Designing a minibinder for an OmpA-like domain

The target is an OmpA-like domain-containing protein from Alphaproteobacteria.

Target sequence: MFFNWDRSDITPEAASVLNNAISAYQNCGNASVMLAGYTDRSGTVQYNLGLAARRNASVRQYMTGRGIPDARISSEAFGEANPRVPTADGVRELQNRRVEITYGPGSGM

Starting minibinder: MVEVKFKSRRLSSLFLEKLNEYYGDEPVEIYLIRDKFSGNQYVILNKEFDFEEFEKKVEEIVKEVLN

Folding the sequences together gives this model.
Amino acid sequence: MFFNWDRSDITPEAASVLNNAISAYQNCGNASVMLAGYTDRSGTVQYNLGLAARRNASVRQYMTGRGIPDARISSEAFGEANPRVPTADGVRELQNRRVEITYGPGSGM
Amino acid sequence: MVEVKFKSRRLSSLFLEKLNEYYGDEPVEIYLIRDKFSGNQYVILNKEFDFEEFEKKVEEIVKEVLN
């Protein structure tokens, strides 16, 4: 079973985790969701900003399609900034190539 | 796509560190979900090619991290 994030096709397994965020919003009614797109430093800064922004947009579109108001979703594309694991320039690091999705108390910047 | 749940950031970080030893140069998509209500961390991974082998290795690494 495969998830294709950039085409907005969500597998049932991937959807279950995103649905936890949606359910928490619906149950609380005031929860906010933060999306933060990151990359490692193996690409250019501009390329990595674009990649992070595209990933954030796909997740936002999925969530708004499931009833989370767009106004409750904050997103920022950091690209290679704010690494989870600091590295030298050009270094590949899996922990930095991620999208972070945070929900719950205090998540709405 | 494969989903792994960890109860702490320390465990999810150790898992990703070990995963990087095998797949750091490969196109792996990673989504980290932090649920502040429960404190749980979810790691969602996708790999376009050789997914069956990838899923099996992920399972092995999870066992290593939790032991």
């Amino acid at each position: 079973m495969f998830f294709n994030w950039d085409r907005s096709d969500i597998t049932p397994e991937a959807a279950s985790v995103l649905n936890n965020a949606i359910s928490a919003y619906q149950n609380c009614g005031n929860a906010s969701v933060m999306l933060a797109g990151y990359t490692d430093r193996s690409g250019t800064v501009q390329y990595n900003l674009g990649l992070a922004a595209r990933r954030n947009a796909s997740v936002r579109q999925y969530m708004t399609g499931r009833g989370i108001p767009d106004a409750r979703i904050s997103s920022e594309a950091f690209g290679e900034a704010n690494p989870r694991v600091p590295t030298a320039d050009g270094v590949r690091e899996l922990q930095n190539r991620r999208v972070e999705i945070t929900y719950g108390p205090g998540s709405g910047m | 796509m494969v989903e792994v749940k960890f109860k702490s950031r320390r465990l999810s970080s150790l898992f990703l560190e070990k995963l990087n030893e095998y797949y750091g140069d490969e196109p792996v998509e990673i989504y980290l979900i932090r649920d502040k209500f429960s404190g749980n961390q979810y790691v969602i991974l996708n790999k376009e090619f050789d997914f069956e082998e990838f899923e099996k290795k992920v399972e092995e690494i999870v066992k290593e991290v939790l032991n």

All structures and binding outcomes here are computed predictions, untested by experiment.

The first candidate carries Y31Q, in the binder's second strand, and with it the predicted association seems to deteriorate. Neither sequence can be placed reliably on the target, so there are no contacts to explain why. The starting design remains the reference, the best design so far.

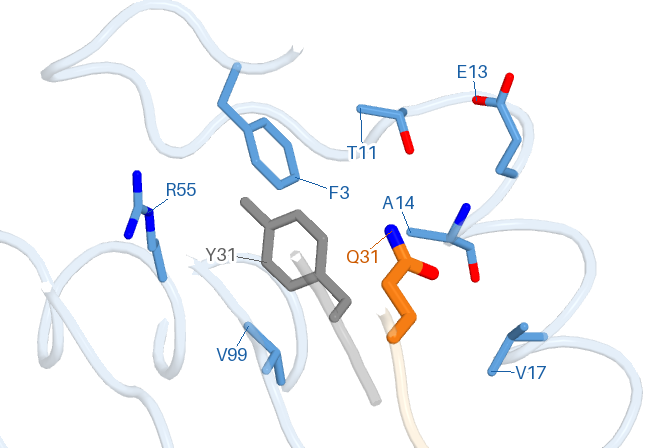
Y31Q, with the old side chain gray, the new one orange, and target residues including F3, R55 and V99 blue. Only one of the repeated predictions is pictured each time, with dashes for its possible hydrogen bonds; only those that persist from model to model count as bonds in the text.

If R9D, G24V and R34F go ahead, the reference is predicted to be outperformed. A credible complex now emerges. Binder F34, in the second strand, rests on target E100 and T102 and makes backbone hydrogen bonds with I101 and Y103, pairing strand with strand. The binder's loop residue V24 lies against target R92 and E93, with a backbone hydrogen bond to R97, while D9 in its first helix just brushes target R84. The added nonpolar surface plausibly helps, though no one edit can take the credit. All three enter the reference.

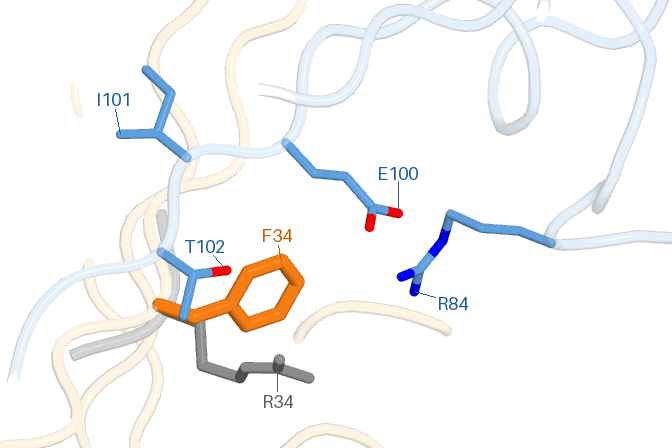
R34F beside target R84, E100, I101 and T102.

When E17D, F34R and F49Y are introduced, predicted binding is weakened. Binder R34 keeps the strand pairing and trades the ring's packing against target E100 for a salt bridge, but sits near the like-charged target R84, which may offset that gain. Binder D17 turns a faint contact with target Q95 into a hydrogen bond, and position 49 stays off the interface. The cause cannot be narrowed to one edit, and none is kept.

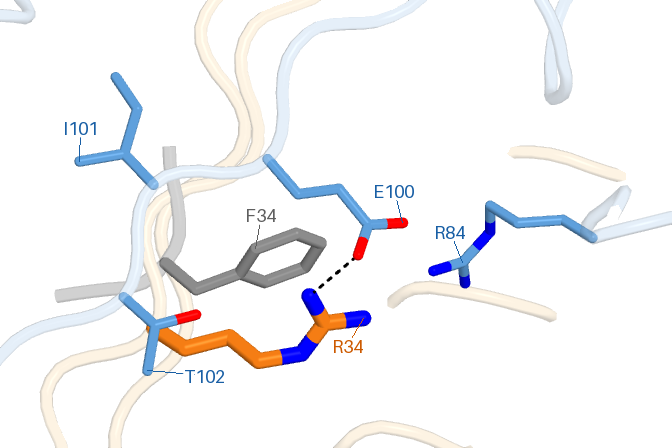
F34R with target R84, E100 and T102.

Set against the reference, the candidate with D35E, F37K and E48K is predicted to bind far more weakly, and has no dependable placement. In the reference, binder D35 hydrogen bonds to target Y103, and the binder's loop residue F37 nestles among target C28, A31, Y103, G104 and P105. Binder E48 has no lasting contact. A lysine in that largely nonpolar patch is the likeliest problem, and the edits are dropped.

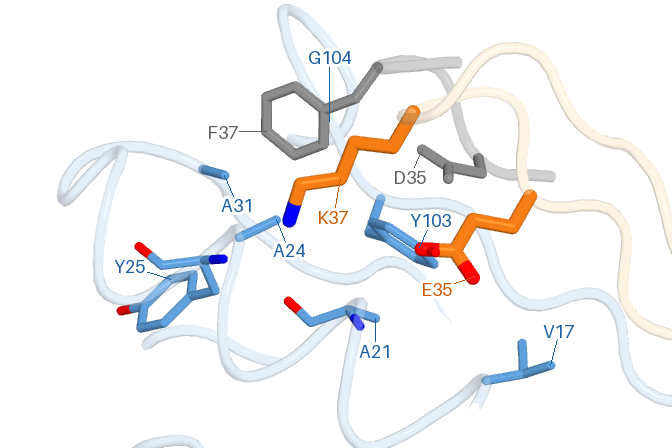
F37K and D35E laid onto the reference pose, near target A31, Y103 and G104.

With E26S and F34K, the predicted association seems to hold. Binder position 26 still reaches target R97 through a backbone hydrogen bond. Binder K34 keeps the strand pairing and bridges to target E100 despite the nearby positive charge of target R84, while binder L32 loses its packing on target R84 and R98. Gains and losses may cancel, and the reference stands.

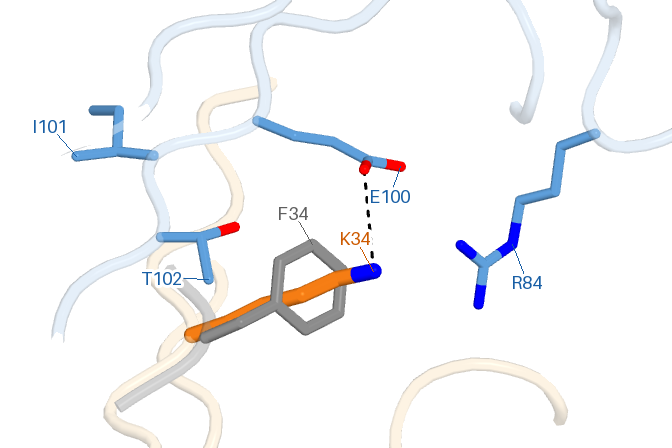
F34K near target R84, E100 and T102.

If E29H is made, the reference is expected to remain the better binder. The glutamate, in the binder's second strand, has no persistent partner, whereas histidine leans on target F3 and hydrogen bonds to target R55. These added contacts do not explain the decline, and the edit is set aside.

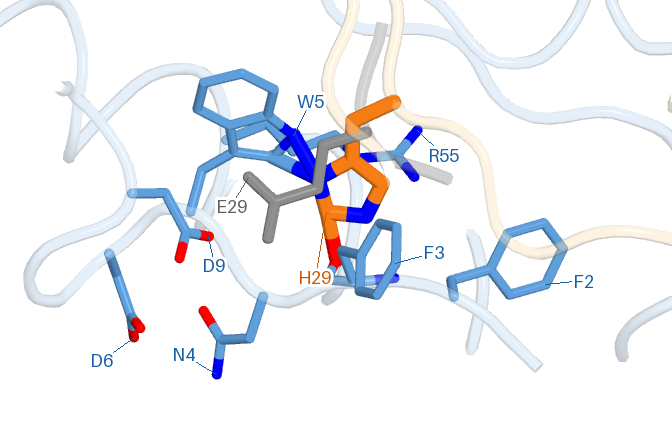
E29H with target F2, F3, W5 and R55.

When D35Y and F37R enter the reference, predicted binding is greatly weakened, and the complex is no longer well defined. The edits remove the aspartate that bonds to target Y103 and the ring that covers target A31 and P105. Position 37 again seems to suit a charge poorly, but position 35 has changed alongside it both times. Neither edit is retained.

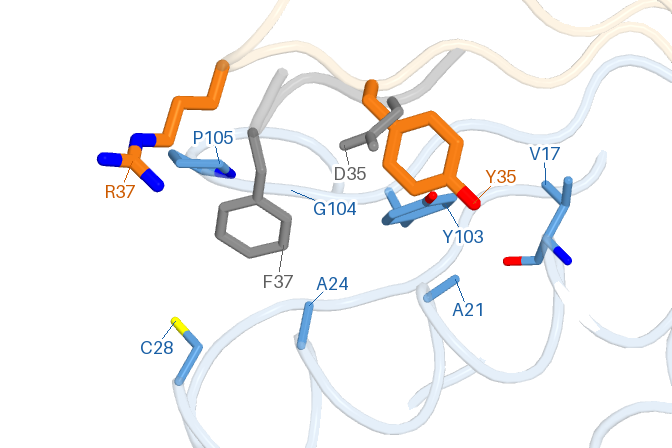
F37R and D35Y laid onto the reference pose, by target C28, Y103 and P105.

Compared with the reference, the S13D, V24G and E26S candidate is predicted to bind more weakly, and it sits differently on the target. Binder position 13, in the first helix, loses its hydrogen bond to target R84, although aspartate might seem a natural partner for arginine. Glycine at binder 24 keeps the backbone bond to target R97 but gives up packing on R92 and E93. Binder S26 still bonds to target R97 and was tolerated earlier, so suspicion falls on the other two edits. The reference is unchanged.

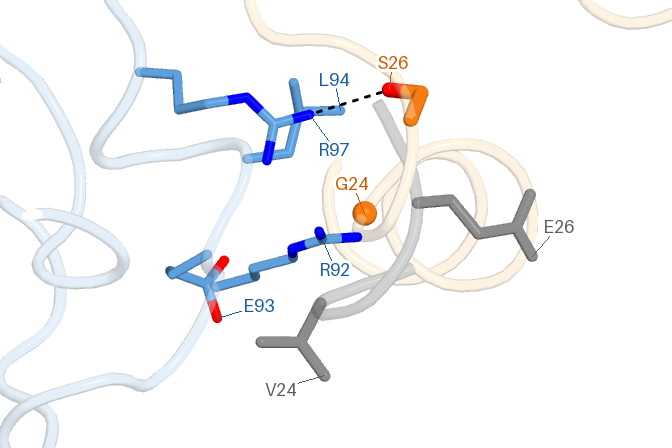
V24G and E26S alongside target R92, E93, L94 and R97.

With L16Q alone, the modelled association seems to deteriorate sharply. The leucine projects from the binder's first helix onto target Q95, and with glutamine no trustworthy complex forms. Since the two side chains are similar in size, the helix probably needs a hydrophobic surface here to seat itself. Leucine stays.

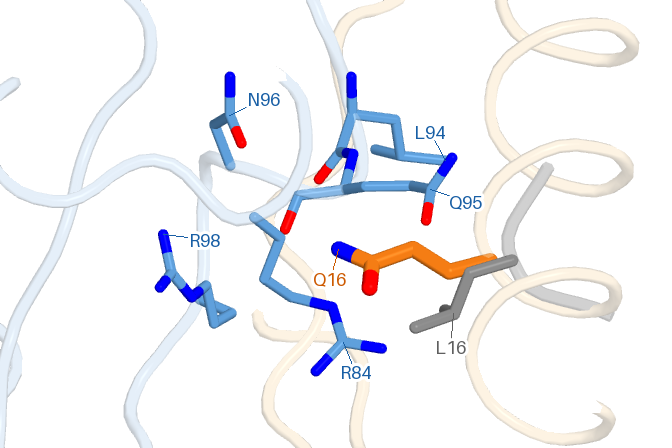
L16Q laid onto the reference pose, near target R84, L94 and Q95.

If I33R and K36R go ahead, the reference is predicted to be the better binder by far, and the candidate finds no reliable placement. Binder I33 had packed against target I101 and Y103, and binder K36 against target T102 and G104. Lysine to arginine is conservative, so burying a charge at position 33 is the more plausible cause. Both edits are discarded.

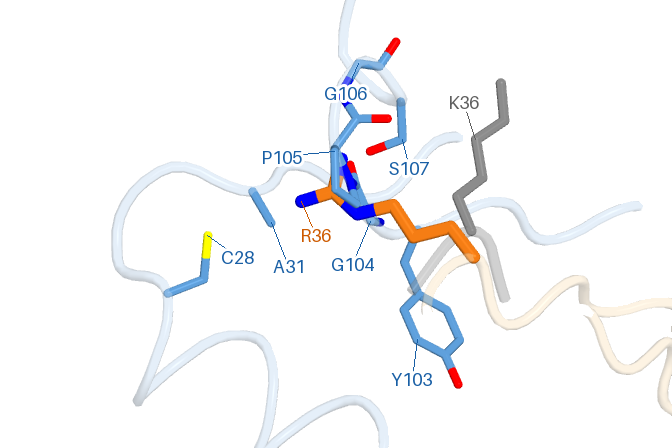
K36R laid onto the reference pose, by target Y103, G104 and P105.

When S13Q, V24A and I33Y are introduced, predicted binding falls steeply, leaving no pose firm enough to interpret. Each edit alters an existing contact: the serine's hydrogen bond to target R84, the valine's packing on target R92 and E93, and the isoleucine's fit against target I101 and Y103. Tyrosine may be too bulky for that last site, though its effect is not isolated. The reference stands.

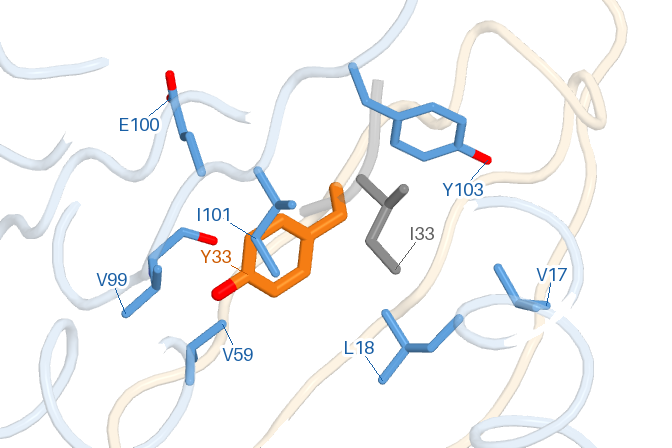
I33Y laid onto the reference pose, among target V17, I101 and Y103.

Weighed against the reference, the E3V, S12V and K36E candidate is predicted to bind more tightly. In the binder's first strand, position 3 moves from target V17 to E13 and A14, where a small nonpolar side chain may be more comfortable than an acid. Binder position 12 still only grazes target R84. Binder E36 keeps the backbone bond to target Y103 and the contact with T102, shifting its other packing from G104 to Y103. Their shares are unresolved, and all three are carried forward.

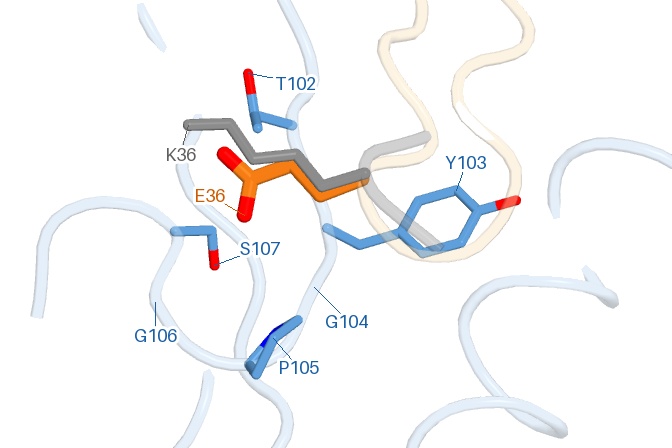
K36E beside target T102, Y103 and G104.

With V24A, F34N and E36L, the predicted association seems to deteriorate. Alanine no longer reaches target R92, and asparagine gives up packing on target E100 while adding a hydrogen bond to T102. Leucine picks up target G104. Elsewhere, binder N20 gains a hydrogen bond to target E93, and binder Y31 loses target V59. The new polar contacts apparently do not repay the lost packing, and the edits are dropped.

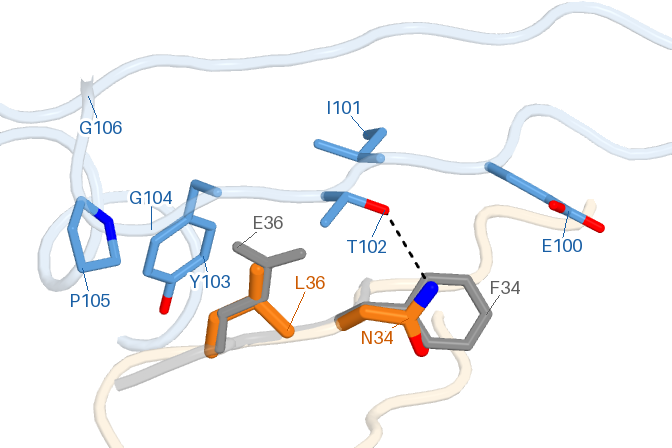
E36L and F34N along target E100, T102, Y103 and G104.

If I33V, F34K and E36K are made, the reference is expected to be roughly matched. Valine preserves the contacts with target V17, I101 and Y103. Binder K34 loses packing on target E100 and T102, while binder K36 adds target G104 and P105. Binder E29 gains a bond to the backbone of target F3, but the binder's D9 and F37 lose, respectively, a salt bridge to target R84 and packing on target A31. The intact strand pairing may explain the tolerance. The reference is retained.

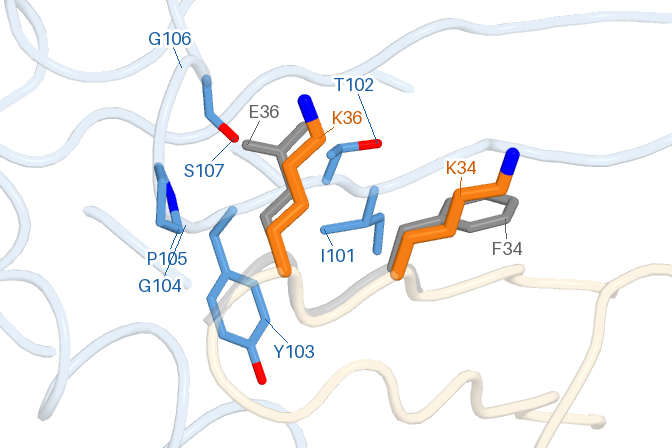
E36K and F34K along target I101, T102, Y103 and P105.

When F34H, E36K and I44L are introduced, predicted binding is essentially unchanged. Histidine hydrogen bonds to target E100 where phenylalanine packed, and lysine adds target G104, both keeping their backbone bonds. In the binder's third strand, L44 holds target L18 but loses A14, and binder F37 slips off target A31. These look like modest, offsetting exchanges, and none is adopted.

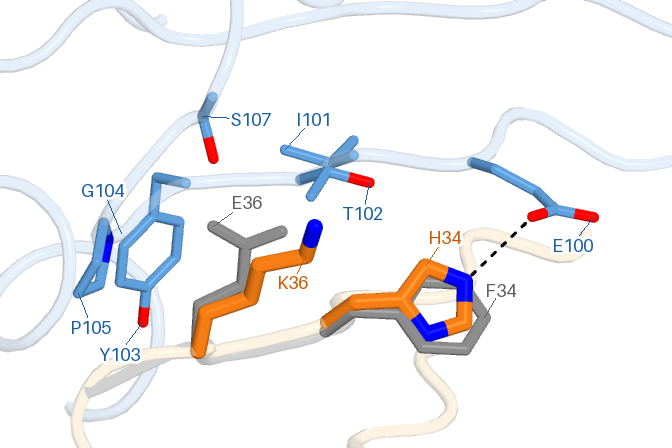
E36K and F34H with target E100, T102, Y103 and G104.

Next to the reference, the N46Y candidate is predicted to be the tighter binder. The asparagine, in the binder's third strand, has no stable target contact, whereas the larger tyrosine reaches target F3. Binder E29, E36 and I44 also gain packing on target F2, G104 and W5, respectively. Better coverage of the aromatic residues at the start of the target chain is the likely benefit, and N46Y joins the reference.

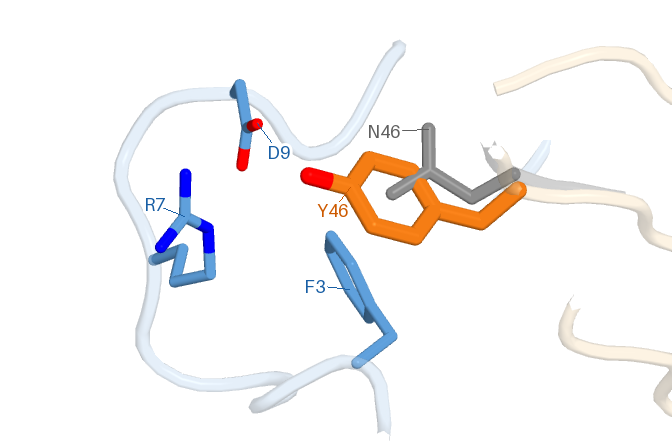
N46Y near target F3, R7 and D9.

With I33T, the computed association seems to weaken. Threonine still meets target V17 and I101 but loses Y103. Binder I44 also loses target A14, although binder E29 gains a bond to the backbone of target F3. The similarly shaped valine kept the contact with target Y103 earlier, which suggests that the hydroxyl, more than the size, is unwelcome in this hydrophobic site. The edit is not kept.

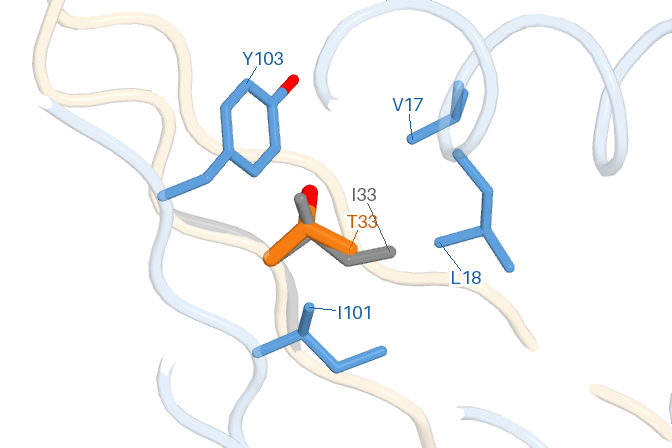
I33T among target V17, L18, I101 and Y103.

If E17S, L19F and D35T go ahead, the reference is predicted to remain much the better binder. On the binder's helix, position 17 still skims target Q95 and position 19 still rests on target L94, while N20 gains a bond to target E93. Threonine 35, however, loses the hydrogen bond to target Y103 and hardly contacts it. Binder E36 and F37 also stop packing on that tyrosine, and binder Y31 leaves target I101. This loosening points to D35T without proving it, and all three edits are dropped.

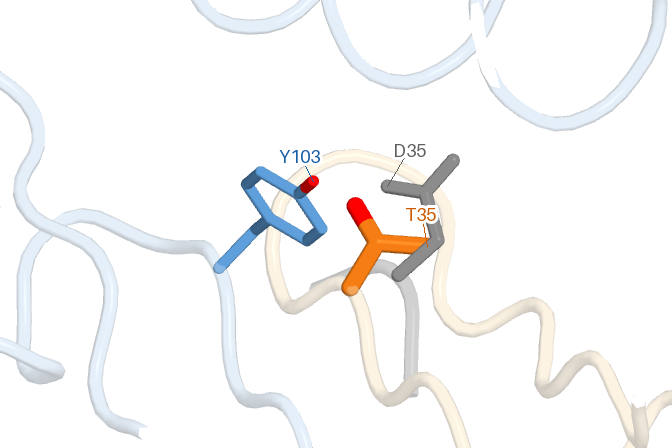
D35T beside target Y103.

When I33V and Q41H are introduced, predicted binding is improved. Valine meets target V17, I101 and Y103 just as isoleucine does, and binder position 41, in the third strand, has no lasting contact before or after. The only addition is binder V28 settling against target L94, so the contacts say little about the cause. Both edits are kept.

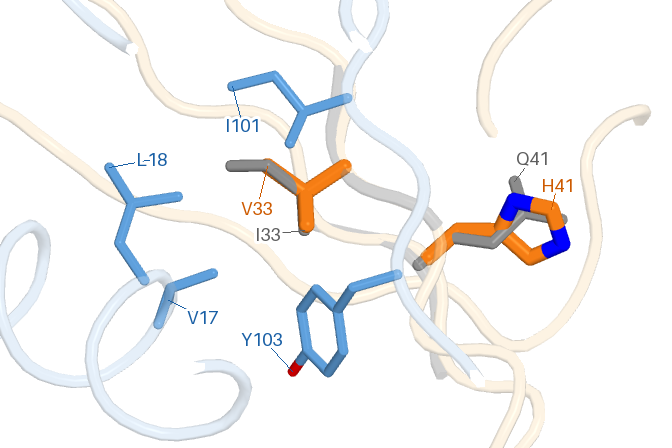
I33V and Q41H, with target V17, L18, I101 and Y103.

The best design overall carries E3V, R9D, S12V, G24V, I33V, R34F, K36E, Q41H and N46Y. Its interface is confidently modelled, and it is predicted to bind far better than the start.

Final minibinder: MVVVKFKSDRLVSLFLEKLNEYYVDEPVEIYLVFDEFSGNHYVILYKEFDFEEFEKKVEEIVKEVLN

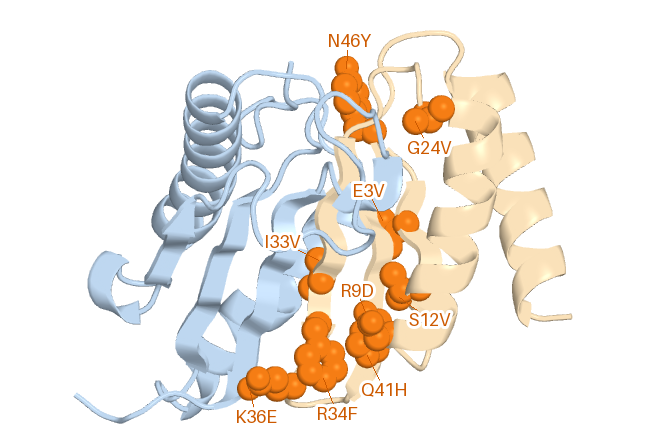
The final complex, with the target pale blue, the binder pale orange and the side chains that differ from the start as orange spheres.

For this target, the predictions favor a binder strand, here positions 30 to 34 continuing into the loop at 36, that pairs its backbone with target V99, I101 and Y103. Along it, they favor tyrosine at 31 against target F3, W5 and V59, and a compact hydrophobic residue, valine or isoleucine, at 33. Around target Y103, binder D35 supplies a hydrogen bond and binder F37 an aromatic cover. Every candidate that alters either fares far worse, though neither is changed alone. Binder positions 34 and 36 accept more varied side chains, probably because their backbones do much of the work.

On one flank, the predictions favor binder L16 against target R84 and Q95 and, less certainly, binder S13 bonding to target R84 and binder V24 against target R92. On the other, they favor binder Y46 on target F3. They argue against charged, polar or bulky residues at binder 33, a positive charge at 37, a polar replacement at 16, histidine at 29 and a smaller side chain at 24. Extra hydrogen bonds appear to be a poor substitute for the hydrophobic packing around the paired strands.